# A nanobody against a bacterial acyl-CoA thioesterase

The target, a bacterial acyl-CoA thioesterase: MTERRIYYEDTDAGGVVYYANYLRYLEQGRTEFLRARGLSVRALHEHGYLIPVMHLEIDYLVPAVLDDLIRVDTTVQEITNATCTLGQQVVRISDGEILVDAKVTLACLGPGKKARRLPRELMQALKGE

The starting nanobody: QVQLVESGGGVVQTGDSLMLSCTVSGHTSSIRAMGWFRQTPRKQREFVAAILPFSDYPIYGNSVKGRFTVSRDNAKNMVYLRMNSLKPEDTAVYFCAVITSRSGSATKPEKYDYWGQGTQVTVSS

The site spans target strands carrying D59, R71, D73, T75, Q89, V91 and D101, and loops around L61 and from I93 to I98. Numbering is sequential along each chain rather than by an antibody scheme. Every structure and binding change here comes from a computational model, not from observation. Each trial mutates the template, the best design so far.

## The CDR2 face

What does I59->D do in the nanobody's CDR2?

Prediction: It diminishes binding sharply. I59 rests against target G96, whereas the mutant has no reliable placement. A carboxylate probably makes a poor substitute for hydrocarbon here, especially with the target's acidic D95 nearby.

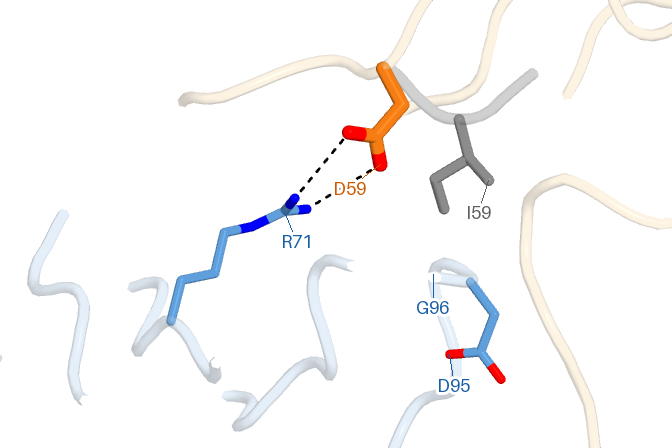
I59->D near target R71, D95 and G96, with the old side chain gray, the new one orange and target residues blue. Here and below, any dashes link polar atoms that lie close in one sampled model; a bond that most other predictions lack is treated as absent in the text.

How does the CDR2 pair L52->N + F54->S fare?

Prediction: Binding falls steeply. L52 lies on target V91, and F54 covers D73, T75 and G87 through Q89. With smaller, polar replacements, the model finds no convincing complex. Lost packing is a likely cause, though the two effects cannot be separated.

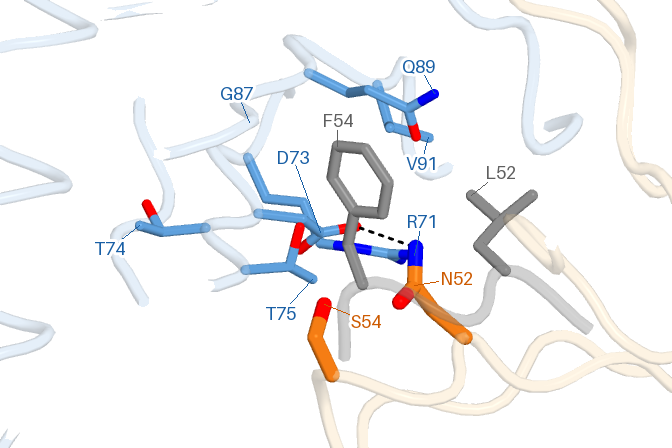
L52->N + F54->S near target D73, T75, Q89 and V91.

And L52->R by itself?

Prediction: This greatly diminishes binding. Leucine offers target V91 a compact nonpolar partner, while the longer, charged arginine leaves the docking uncertain. The spot seems to suit a hydrophobic side chain.

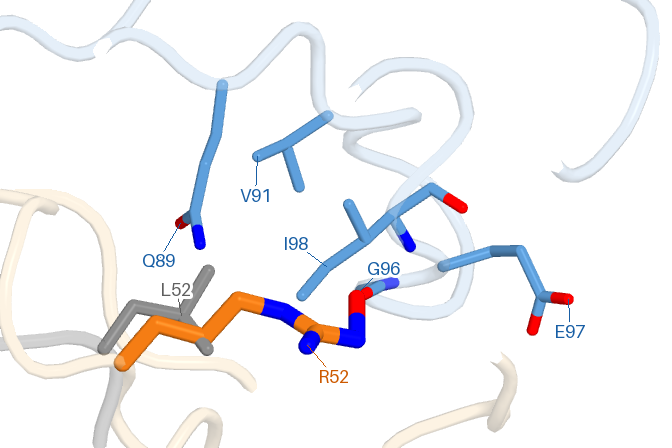
L52->R near target Q89, V91 and I98.

## The CDR3 loop and the edge of CDR2

What follows from G104->K in CDR3?

Prediction: A large drop in binding. G104 hydrogen-bonds to target I98, backbone to backbone, and the lysine variant has no dependable pose. Glycine's flexibility and lack of a side chain may allow that close approach.

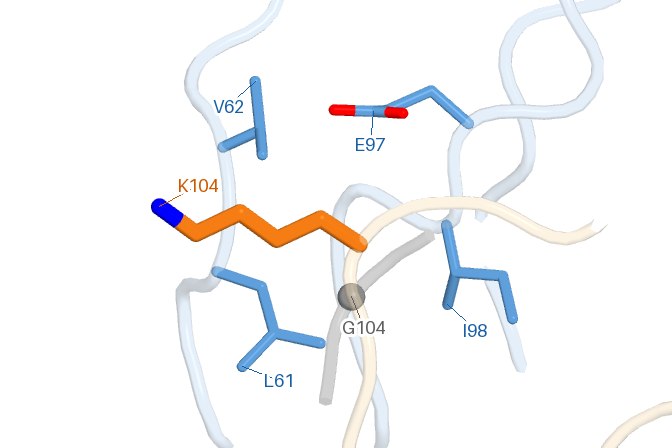
G104->K near target L61, V62, E97 and I98.

What about I59->H in CDR2?

Prediction: Binding is diminished, though less severely than with aspartate. The model cannot confidently place this variant, so no contact can be named in place of isoleucine's with target G96. Both replacements are polar, suggesting a preference for nonpolar packing.

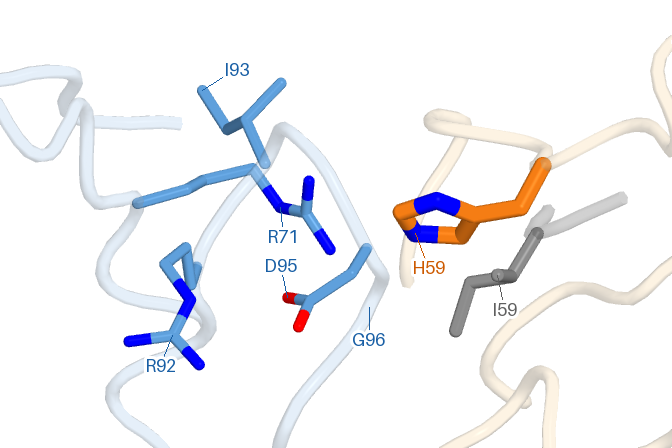
I59->H near target R71, I93, D95 and G96.

How does CDR3 take A106->S?

Prediction: The mutation boosts binding and enters the template. Alanine only grazes target G96 and I98, whereas serine hydrogen-bonds to the G96 backbone. A small polar group plausibly suits this loop's exposed backbone.

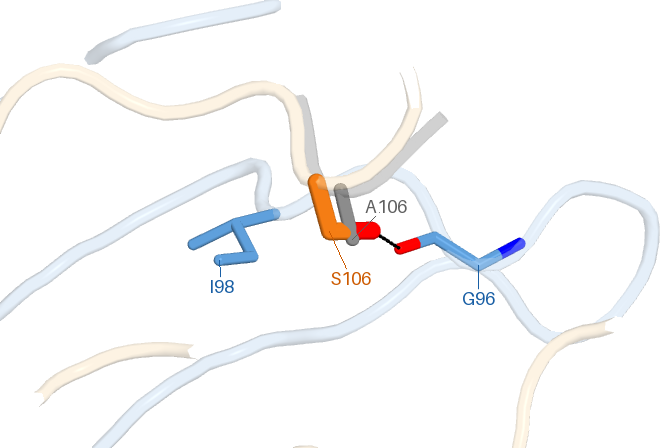
A106->S near target G96 and I98.

## The CDR2 aromatics

What happens with F54->H?

Prediction: Binding weakens greatly. F54 spreads over target T75 and G87 through Q89, but histidine yields no trustworthy arrangement. Its smaller, more polar ring probably covers this surface poorly, particularly the space over G87, which has no side chain.

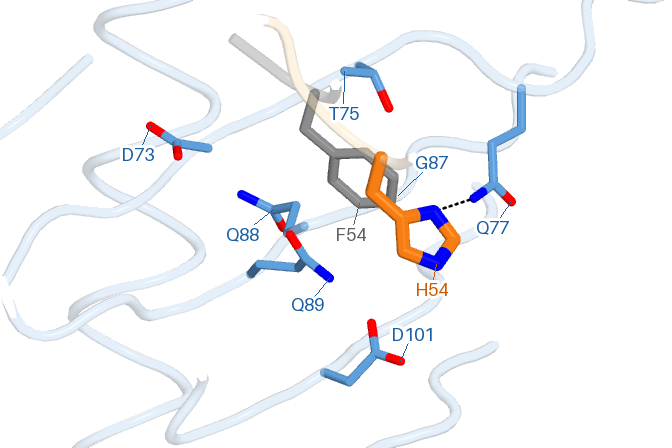
F54->H near target T75, G87, Q88 and Q89.

Where does F54->A + Y57->R lead?

Prediction: To heavily diminished binding, so the template stands. The mutations remove the ring over target G87 and the ring against R71 and V91, and the pose becomes uncertain. Lost packing or repulsion from R71 could contribute, but neither is isolated.

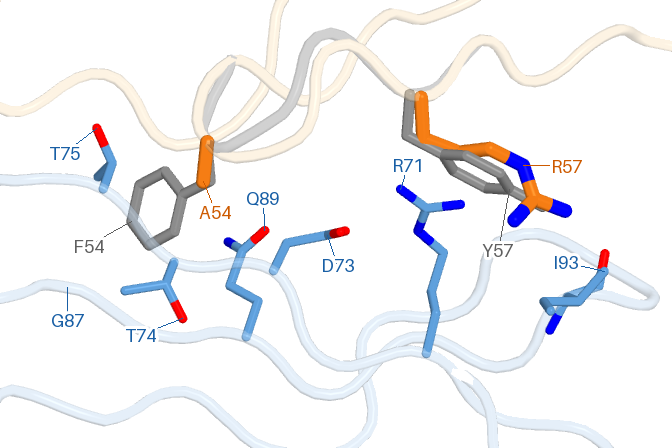
F54->A + Y57->R near target R71, T75, G87 and Q89, with the variant laid onto the earlier design's pose.

What of Y57->F + S103->T, spanning CDR2 and CDR3?

Prediction: Together they boost binding, and both are carried forward. F57 keeps tyrosine's packing on target R71 and V91 and adds I93. T103 brushes L61, as serine does, and now also I98. Both mutations make the surface less polar, which may suit these neighbors, but neither can be credited alone.

Elsewhere, nanobody G104 regains its backbone bond to I98, which had lapsed. Against that, S105 and S106 lose their hydrogen bonds to target E97 and G96, and nanobody R102 approaches the like-charged target K103.

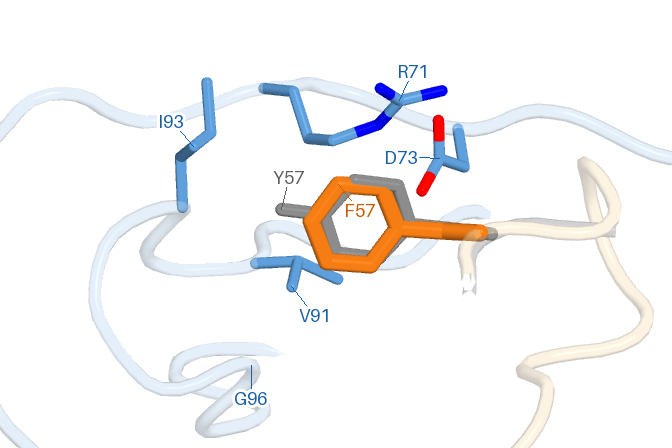
Y57->F near target R71, V91 and I93.

## Along CDR2 and CDR3

What is the effect of S105->A in CDR3?

Prediction: Binding is strongly diminished. S105 makes only glancing contact with target E97 in this template, yet alanine leaves no credible pose. The contacts do not explain so large a loss.

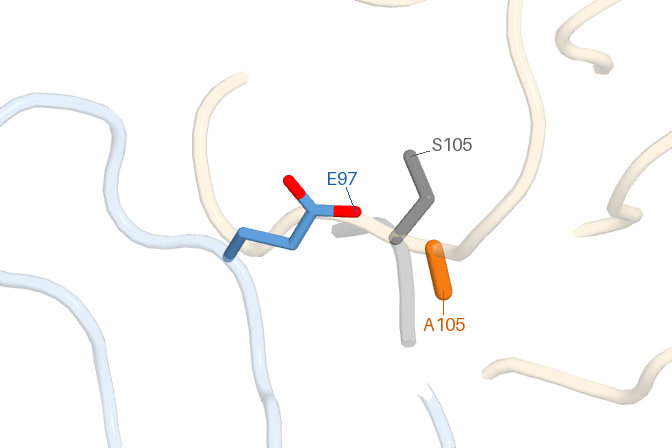
S105->A beside target E97.

How does S55->Q play out in CDR2?

Prediction: It brings a steep decline in binding. S55 nestles against target D73 and hydrogen-bonds to both D73 and R71. Glutamine can form hydrogen bonds too, but its variant is not reliably docked, perhaps because it is too long for the gap.

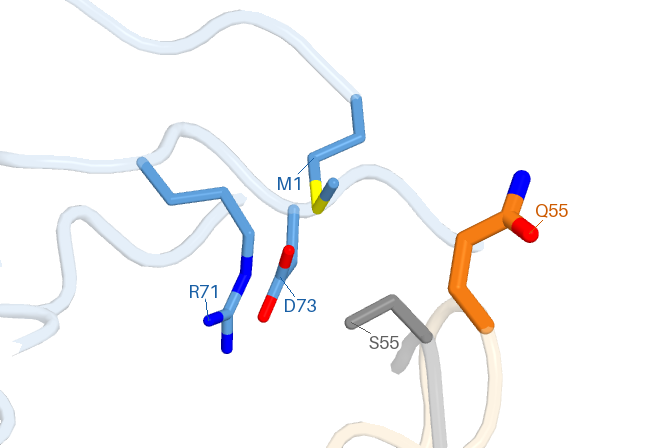
S55->Q near target M1, R71 and D73.

What comes of F57->L + T103->S, in CDR2 and CDR3?

Prediction: The pair diminishes binding greatly, and the template keeps F57 and T103. F57 lies against target R71, V91 and I93, while T103 skims L61 and I98. The variant's placement is unresolved. Since earlier templates tolerate S103, losing the flat ring is the likelier cause, although it is not tested alone.

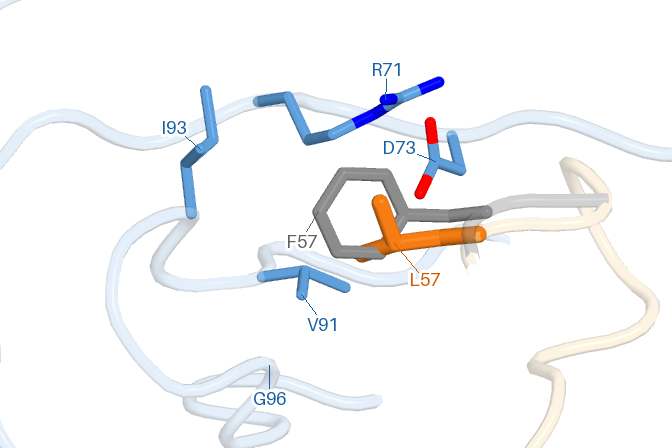
F57->L near target R71, V91 and I93.

What does CDR2 make of P53->T?

Prediction: A large boost in binding, and T53 joins the template. Neither proline nor threonine holds a lasting contact with the target. Nearby, however, F54 picks up packing on target D73, and I59 on D95. Meanwhile R32 in CDR1 stops packing on target D101, S55 loses its bond to R71, and R102 its salt bridge to E57.

Removing proline's backbone constraint may let CDR2 settle better, but this mixed exchange does not by itself explain the gain.

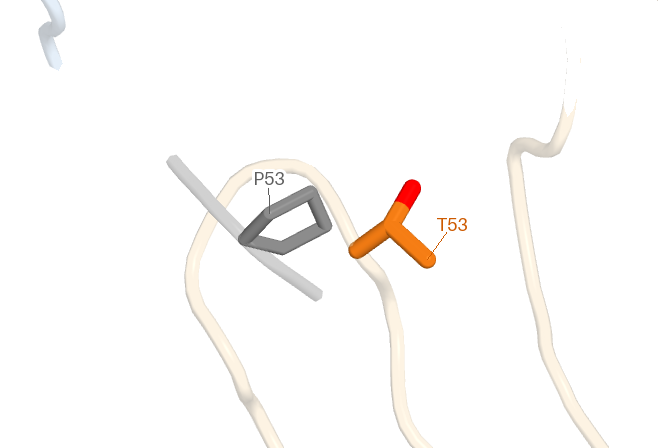
P53->T, with no target residue close enough to be drawn.

And F54->Q in the same loop?

Prediction: Binding drops sharply. F54 covers target D73 through T75 and G87 through Q89. With glutamine the nanobody shifts, and Q54 instead hydrogen-bonds to the backbone of target D101. R32 loses its salt bridge to D101, L52 leaves I98, and F57 leaves V91. As with the other replacements here, the broad nonpolar ring appears to be what is missing.

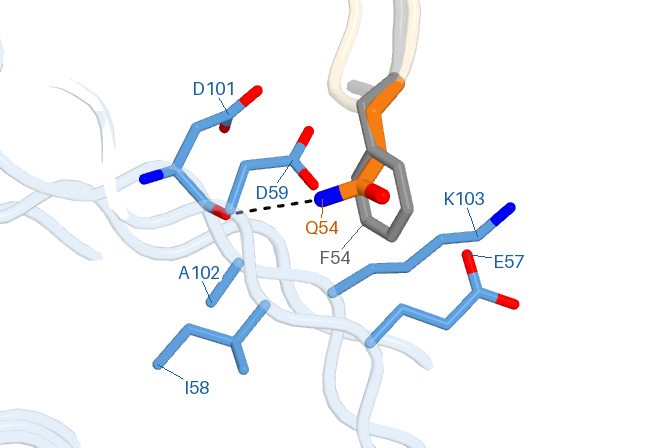
F54->Q near target D59, D101 and K103, with the old binder laid onto the new pose.

What does the CDR3 reversal S106->A do?

Prediction: It boosts binding and is kept. By now serine merely brushes target D95 and G96, whereas alanine forms a backbone-to-backbone hydrogen bond with D95. R32 gains packing on target I98, L52 on G96, and R102 on D59. The R32 salt bridge to D101 goes, as do the contacts of L52 with I98 and F57 with G96.

Serine's earlier advantage presumably depends on a hydrogen bond that has since disappeared, so a mutation's value can change with its surroundings.

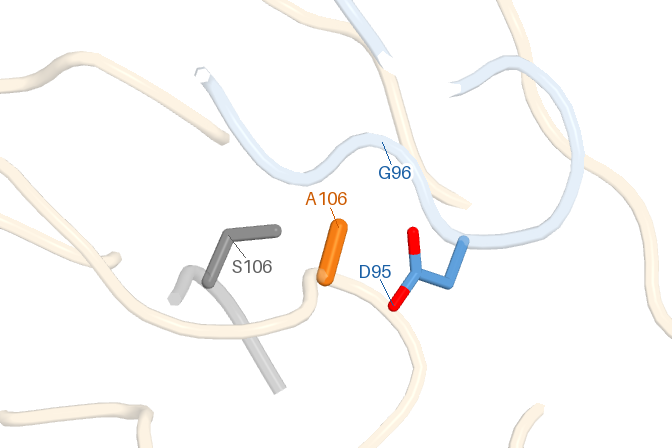
S106->A near target D95 and G96.

## What the target wants

The best design overall carries P53->T + Y57->F + S103->T. It is predicted to bind far better than the start, with a confidently modelled interface.

Its sequence: QVQLVESGGGVVQTGDSLMLSCTVSGHTSSIRAMGWFRQTPRKQREFVAAILTFSDFPIYGNSVKGRFTVSRDNAKNMVYLRMNSLKPEDTAVYFCAVITSRTGSATKPEKYDYWGQGTQVTVSS

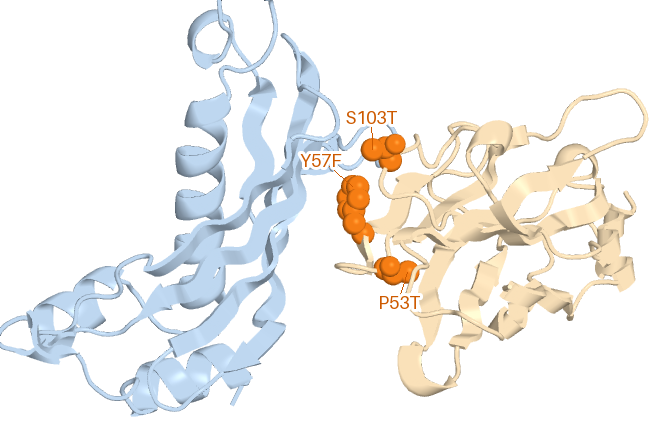
The whole final complex, with the target pale blue, the binder pale orange and side chains that differ from the start as orange spheres.

The predictions favor a largely hydrophobic CDR2: F54 over target T75 and G87 through Q89, F57 against R71 and I93, L52 on V91, and I59 on G96. Among these, short, polar S55 bonds to target D73, and threonine is preferred to proline at nanobody position 53.

In CDR3, they favor small residues along the target's loops. T103 packs on L61 and V62, G104 bonds through its backbone to E97, and S105 and A106 bond to D95. Nanobody R102 forms salt bridges with target D59 and D101, though no trial tests it.

The predictions argue against polar or charged replacements at nanobody positions 52, 54 and 59, long side chains at 55 and 104, removing the hydroxyl at 105 and, less certainly, giving up the aromatic ring at 57.